Mutating an antibody Fv against ribonuclease VapC

Target, ribonuclease VapC: MTRPIIDASVALNWFLSSEHTPASLALLETEHIRAPDILTAEVRGVLRSLASTGDISTVVLSAMERRLGLLAIETLPSDPHLKEAYRLAQILSEPIYSCIYLALAMATDAPLVTSDRRFYSAVRRVGATGGQVRFVGEEV

Starting Fv: VH: EVQLVESGGGLVQPGGSLRLSCAASGYTLRYYWVHWVRQAPGKGLEWIGGIYKGMGLEIFSPKFKGRFTISADTSKNTAYLQMNSLRAEDTAVYYCARLNPSFVYDYWGQGTLVTVSS VL: DIQMTQSPSSLSASVGDRVTITCRASSSVPAIKVHWYQQKPGKAPKLLIYSYSNLYSGVPSRFSGSRSGTDFTLTISSLQPEDFATYYCQQSYEGVTFGQGTKVEIK

In silico complex, binder last:
């Protein structure tokens, strides 16, 4: 099986209703998904920012964070991939944290599944990286 | 079109139990929060709790935690409110309502009346 | 819990009147988390205004919402016959709390 790498955008769709929620939940339910060990911190940061701007309630935030802590997602170390992530960030003109996910996917020869359309498009435009990324719910 | 339909209301004696259903159509229930809100005759709206079945999340008003439970069956596209140890003050119209992505109640059912009396 | 206290509890008004309803939060609530609902007798509530000032789809422009500190205001600029109803404010920041309601009756 492919054992895809997911990023924070996919994980956020588990908790926040969007057009990509069905495909993101299906991925969680049907695949052995993996992520770099920074995933949980990134997801918590986004959820807490949304609560501070008022997009979600504090009661809902607490429930989401508790559930996130109970998910058994296989995590892999991010540190070995930071140098490559920096190089990819320069090539793609994308944030280094997004490129950590991509670098891990490349190092493990696994697809990176994202729901960030702008990042997806940036990665697809570059021949060396374009085959590594899939948009959630879409075929290659 | 999105619809929510409550059922299962009726007359029940104090100390009894009752299970309400909220059948959803026009959308897939497990991808949205569903909340229960009640209204005693001539009174205002009172929030009970909610469920997001997609991630198995449940939240409750502290007033109702322990006596009431909320569940959902995705195969029937239906949410449930189980009410136990009912009292006269639980007499109300019970509504289910969906949260939209902006976390506001955009669709409500018609309500089902629960009457608790001897 | 955050309490939402509405005033007045009821009012009588004539068609064409300007109506103002106030909802006070017991502690600081982000304005985006305060919403208004309209309920007619025997019917479920309907969303009127969300995030204190945004009109929900299909709501007439005579309805408006505003905020000053912990006070939230619903205004009907020119009351119409179909606006005789009970109005509720609601916070969704810490759990869910509704105001006690304001009944708008024909004079």
């Amino acid at each position: 099986m492919t054992r895809p790498i997911i990023d924070a955008s996919v994980a956020l769709n588990w908790f926040l209703s969007s057009e990509h929620t069905p495909a993101s939940l299906a991925l969680l339910e049907t695949e052995h998904i993996r992520a770099p060990d920074i995933l949980t911190a990134e997801v918590r940061g986004v959820l807490r920012s949304l609560a501070s701007t008022g997009d979600i309630s504090t009661v809902v935030l607490s429930a989401m964070e508790r559930r996130l802590g109970l998910l058994a997602i296989e995590t892999l170390p991010s540190d070995p991939h930071l140098k490559e992530a920096y190089r990819l960030a320069q090539i793609l003109s994308e944030p280094i944290y997004s490129c950590i996910y991509l670098a891990l996917a490349m190092a493990t020869d696994a697809p990176l599944v994202t729901s960030d359309r702008r990042f997806y498009s940036a990665v697809r435009r570059v021949g060396a990286t374009g085959g590594q990324v899939r948009f959630v719910g879409e075929e290659v | 079109e999105v619809q929510l339909v409550e059922s299962g209301g009726g007359l029940v004696q104090p100390g009894g139990s009752l299970r309400l259903s909220c059948a959803a159509s026009g959308y897939t229930l497990r991808y949205y929060w569903v909340h229960w809100v009640r209204q005693a005759p001539g009174k205002g709206l009172e929030w009970i709790g909610g469920i997001y079945k997609g991630m198995g999340l449940e939240i409750f008003s502290p007033k109702f935690k322990g006596r009431f439970t909320i569940s959902a069956d995705t195969s029937k596209n239906t949410a449930y409110l189980q009410m136990n140890s009912l009292r006269a003050e639980d007499t109300a119209v019970y509504y289910c309502a969906r949260l939209n992505p902006s976390f506001v109640y955009d669709y409500w059912g018609q309500g089902t009346l629960v009457t608790v009396s001897s | 819990d955050i309490q939402m206290t509405q005033s007045p509890s009821s009012l009588s008004a004539s068609v064409g009147d300007r109506v103002t309803i106030t909802c006070r939060a017991s502690s600081s609530v982000p304005a985006i988390k305060v919403h208004w609902y309209q309920q007619k007798p025997g019917k479920a509530p309907k969303l009127l205004i969300y995030s204190y000032s945004n009109l929900y789809s299909g709501v007439p422009s005579r309805f408006s919402g505003s905020r000053s500190g912990t006070d939230f205001t619903l205004t009907i600029s020119s009351l119409q016959p179909e606006d005789f109803a009970t109005y509720y404010c609601q916070q969704s920041y810490e759990g869910v709390t509704f105001g006690q309601g304001t009944k708008v009756e024909i004079k």

HC and LC denote the antibody's heavy and light chains, each numbered sequentially. All structures and mutation outcomes here were computed predictions, not measurements.

The site was largely helical. On the target, W14, F15, L25, L28 and L71 formed a hydrophobic patch, met mainly by CDR-H2, with E29 nearby. The light chain faced the target's G54–S57 loop and the start of the helix carrying V59, V60 and A63. Each step was compared with the parent, the best design up to that point.

Step 1. HC Y32->L, in CDR-H1, was predicted to stabilize the complex greatly, and the variant became the parent. Tyrosine and leucine both only grazed target S17, so the contacts did not explain the gain. Leucine may have suited the conformation of the loop better.

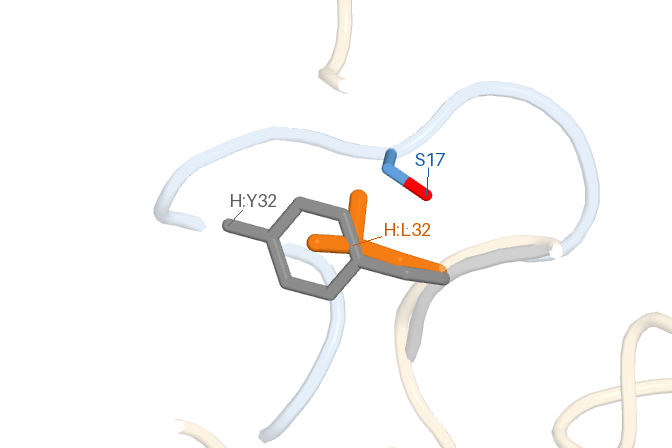
HC Y32->L beside target S17, with the old side chain gray, the new one orange and target residues blue. These views use one predicted model apiece and draw its polar contacts as dashes; only those that persist from model to model count as bonds in the text.

Step 2. HC E58->L, in CDR-H2, ranked about level with the parent and was not kept. Glutamate had no consistent target contact, and leucine merely brushed target A63. Trading a charge for a hydrophobic group probably mattered little so far toward the edge of the interface.

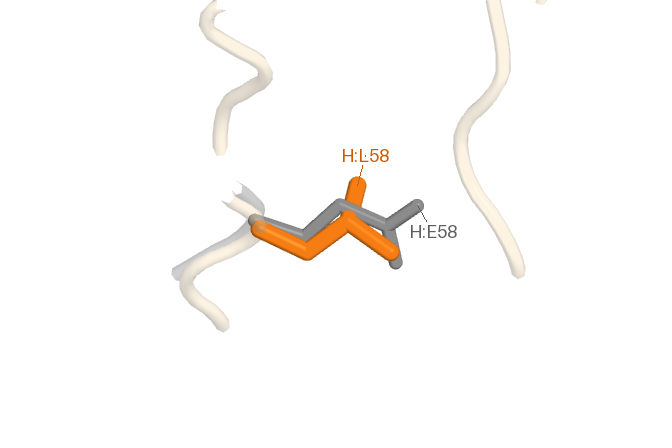
HC E58->L, with no target residue near enough to be drawn.

Step 3. HC W33->R, in CDR-H1, brought a large predicted loss and was discarded. Tryptophan had rested against target V60, whereas the arginine variant could not be placed with confidence. A flexible, charged side chain was presumably a poor substitute for a broad ring on this nonpolar surface.

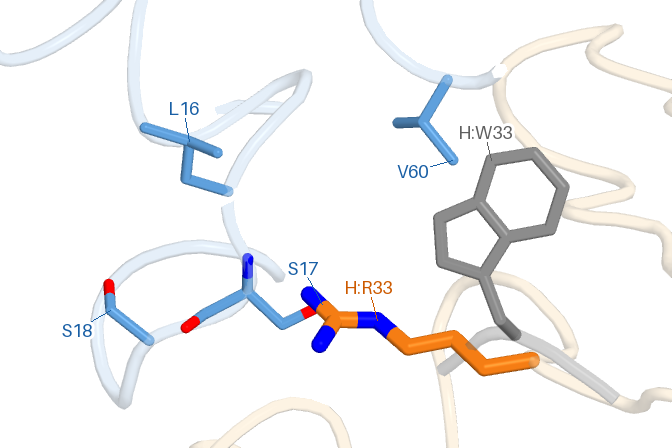
HC W33->R laid onto the parent's pose, near target L16, S17, S18 and V60.

Step 4. HC I59->R, in CDR-H2, ranked far worse, so isoleucine stayed. It had made a hydrophobic contact with target V59, and with arginine no reliable binding pose emerged. As in step 3, the likely cost was putting a charge against a valine, which cannot compensate for the water a charged group sheds.

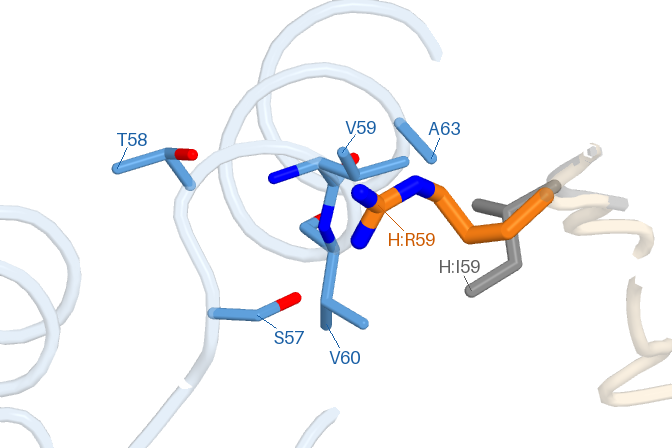
HC I59->R laid onto the parent's pose, near target S57, T58, V59, V60 and A63.

Step 5. HC M55->L, in CDR-H2, was predicted to destabilize the complex and was dropped. Methionine had nestled among target W14, F15, L25, L28, R67 and L71. Leucine kept the backbone hydrogen bond to R67 and the packing on W14, F15 and L25, but no longer lay against L28, R67 or L71. Although similarly hydrophobic, it is shorter and branched, and apparently could not fill the patch as well.

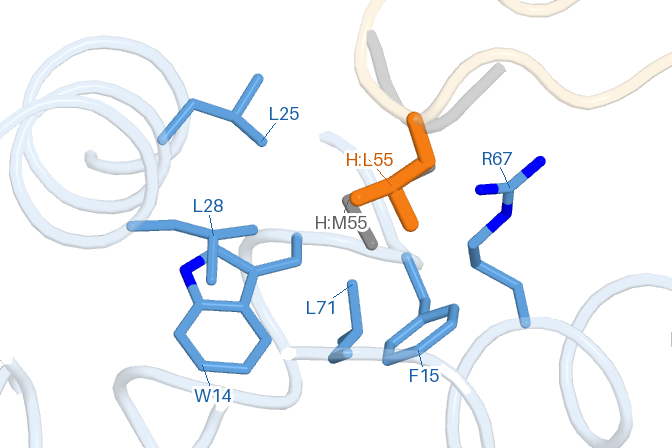
HC M55->L among target W14, F15, L25, L28, R67 and L71.

Step 6. HC Y31->L in CDR-H1 and LC G95->A in CDR-L3 together gave a predicted gain, and both were carried forward. HC L31 preserved the backbone hydrogen bond to target S17 and the contact with P22, but gave up tyrosine's contact with L25. LC G95 had skimmed target S57 and V59, while alanine skimmed only V59. Nothing in these contacts accounted for the gain, and neither mutation could be credited alone.

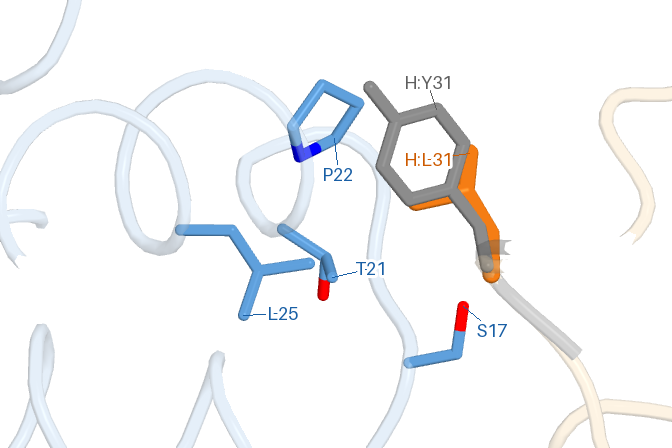
HC Y31->L near target S17, T21, P22 and L25.

Step 7. HC L32->I ranked far below the parent, which kept its leucine. Both isomers made only marginal contact with target S17, leaving the result unexplained at the interface. With leucine ahead of both tyrosine and isoleucine, shape seemed to matter more than hydrophobicity. Isoleucine branches next to the backbone and may have strained CDR-H1.

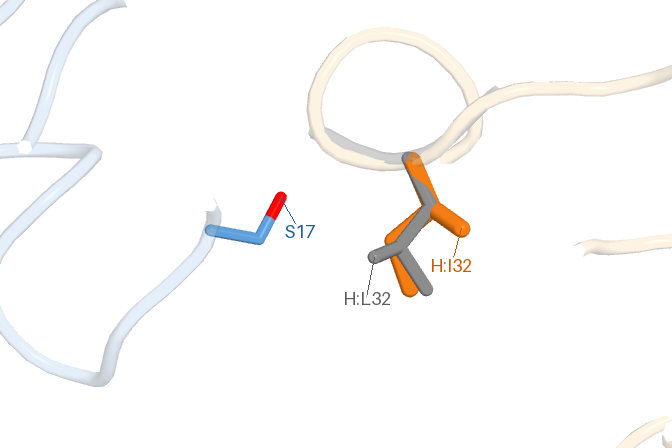
HC L32->I beside target S17.

Step 8. LC Y93->F, in CDR-L3, produced a predicted loss and was not retained. Either residue lay against target T58 and formed a backbone-to-backbone hydrogen bond with it. The mutation removed only a hydroxyl, which suggested some role for that group, though no target contact revealed one.

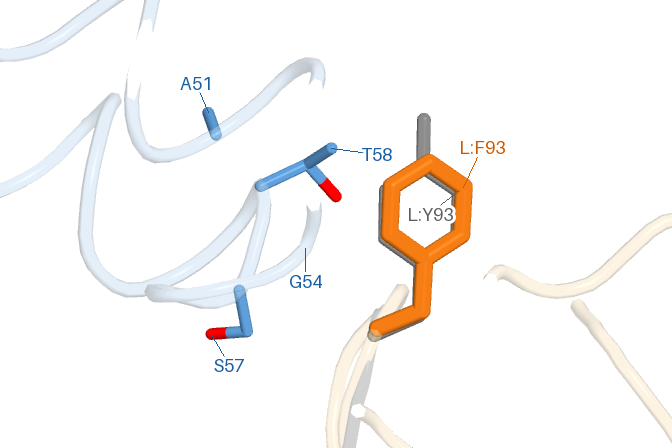
LC Y93->F near target A51, G54, S57 and T58.

Step 9. HC G54->F in CDR-H2, combined with LC K33->N in CDR-L1, was predicted to destabilize the complex severely, and neither was kept. HC G54 had lightly touched target L25 and E29. LC K33 had lain along target G54 and D55, hydrogen bonding to their backbone. The double mutant had no dependable pose. The ring may have been too bulky, or asparagine too short, but this step could not separate the two.

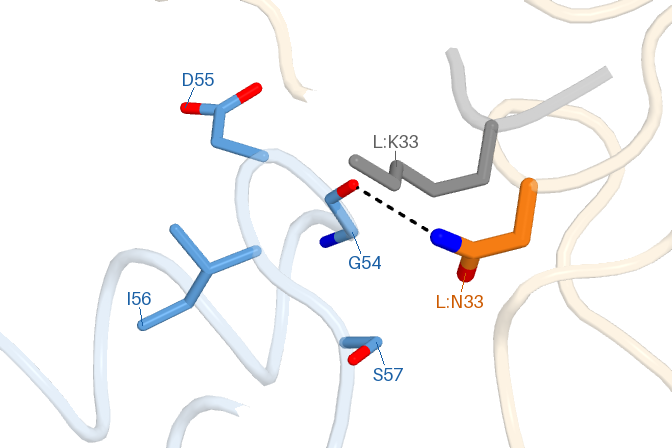
LC K33->N near target G54, D55, I56 and S57.

Step 10. LC V96->F, in CDR-L3, ranked better and gave the next parent. Valine had made no lasting contact with the target, whereas phenylalanine reached target S57, V59 and V60. The larger ring probably filled spare room and covered nonpolar surface, extending the contacts that HC W33 and HC I59 made with the same valines.

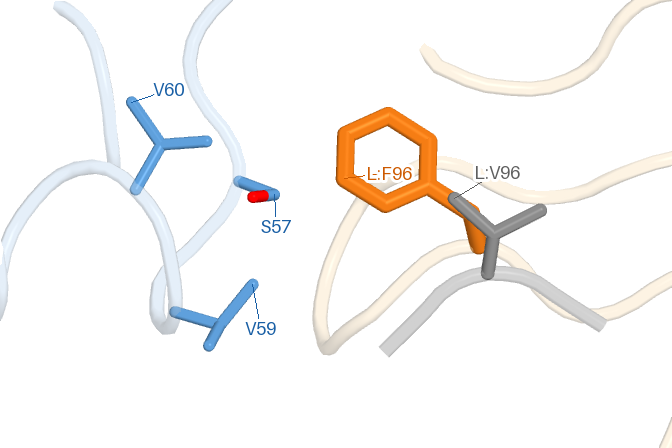
LC V96->F near target S57, V59 and V60.

Step 11. HC L31->I left the prediction essentially unchanged, and leucine remained. Isoleucine held the backbone hydrogen bond to target S17 and the packing on P22, and added a contact with T21. Elsewhere, HC R30 now met target L25, and HC M55 met target R67. These extra contacts brought no clear benefit. Unlike HC position 32, this one tolerated either isomer.

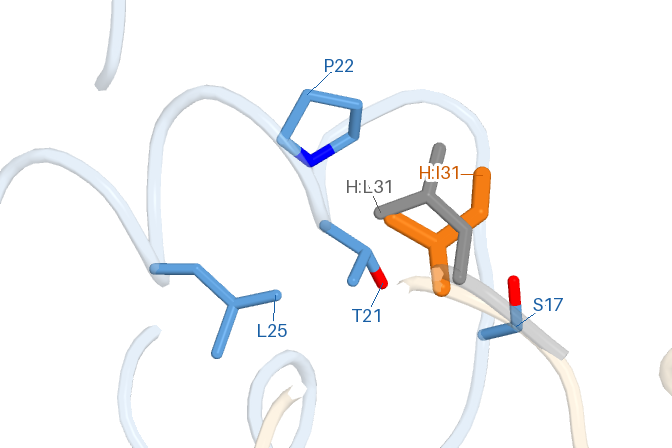
HC L31->I near target S17, T21, P22 and L25.

Step 12. HC G54->V was a predicted loss, and the parent stood. Glycine had only brushed target L25 and E29. Valine pressed against L25, but neighboring HC M55 lost its own contact with that residue. The new side chain may have crowded the methionine or disturbed a loop shape that needed glycine's backbone freedom.

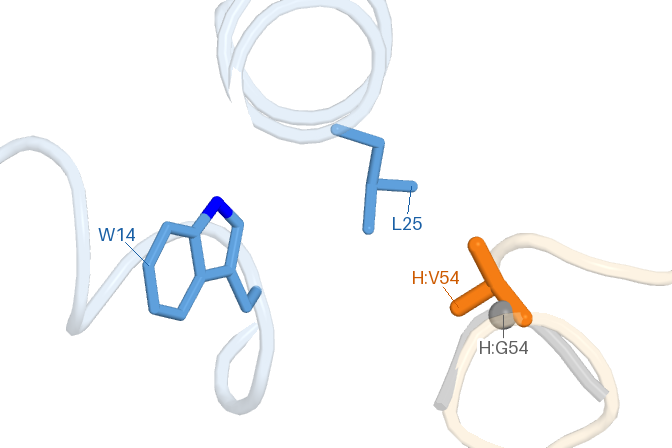
HC G54->V near target W14 and L25.

Step 13. LC K33->Y ranked much worse and was set aside. In this parent, lysine hydrogen bonded to the backbone of target A51, G54 and I56, and lay along G54 and D55. Tyrosine kept the bonds to A51 and I56 and packed against G54, I56 and S57, but lost the G54 bond and the D55 contact. LC Y93 gained a backbone hydrogen bond to target T58, while LC F96 lost touch with target S57. Lysine's flexible, positive tip probably suited the carbonyls at this helix end better than a rigid, neutral ring did.

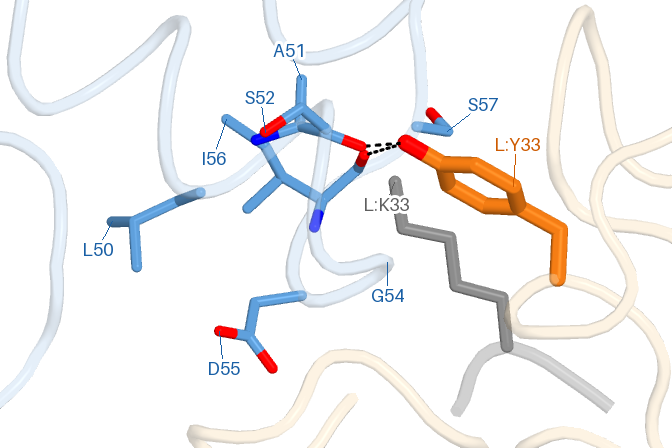
LC K33->Y near target L50, A51, S52, G54, D55, I56 and S57.

Step 14. HC G54->R led to a steep predicted loss and was also dropped. Glycine had sat at the fringe of target L25 and E29, so a salt bridge might have seemed possible, yet the variant had no trustworthy pose. Together with the valine result, this suggested that the position poorly accommodated a side chain, whether nonpolar or charged.

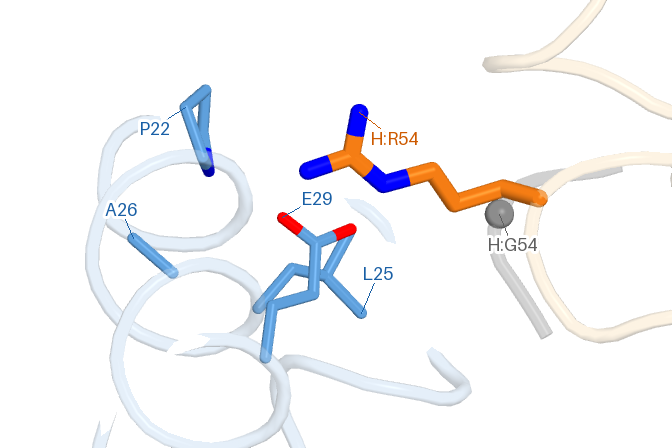
HC G54->R near target P22, L25, A26 and E29.

The best design came from step 10 and carried HC Y31->L, HC Y32->L, LC G95->A and LC V96->F. It ranked far better than the starting Fv, and its interface was predicted with confidence.

Final Fv: VH: EVQLVESGGGLVQPGGSLRLSCAASGYTLRLLWVHWVRQAPGKGLEWIGGIYKGMGLEIFSPKFKGRFTISADTSKNTAYLQMNSLRAEDTAVYYCARLNPSFVYDYWGQGTLVTVSS VL: DIQMTQSPSSLSASVGDRVTITCRASSSVPAIKVHWYQQKPGKAPKLLIYSYSNLYSGVPSRFSGSRSGTDFTLTISSLQPEDFATYYCQQSYEAFTFGQGTKVEIK

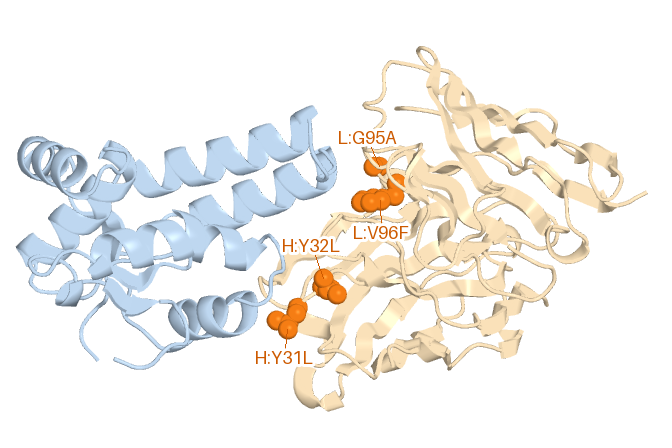
The final complex, with the target pale blue, the binder pale orange and the side chains that differ from the start as orange spheres.

The predictions favored close hydrophobic packing on two parts of VapC. The patch around target W14, F15, L25, L28 and L71 preferred long, flexible methionine at HC 55, with glycine beside it at HC 54. Target V59 and V60 favored aromatic or aliphatic partners: HC W33, HC I59 and LC F96. Between these areas along the target sequence, the backbone around target G54 was best served by lysine at LC 33.

Leucine at HC 32 and tyrosine at LC 93 were also favored, for reasons the contacts did not show, while HC 31 accepted leucine or isoleucine. The salt bridge from HC R30 to target E29 and the packing of HC Y52, HC L57 and HC F103 were present in both the starting and final designs but went untested.

The predictions argued against arginine facing the target's valines, added bulk at HC 54, a ring at LC 33, and the seemingly conservative swaps to isoleucine at HC 32, leucine at HC 55 and phenylalanine at LC 93.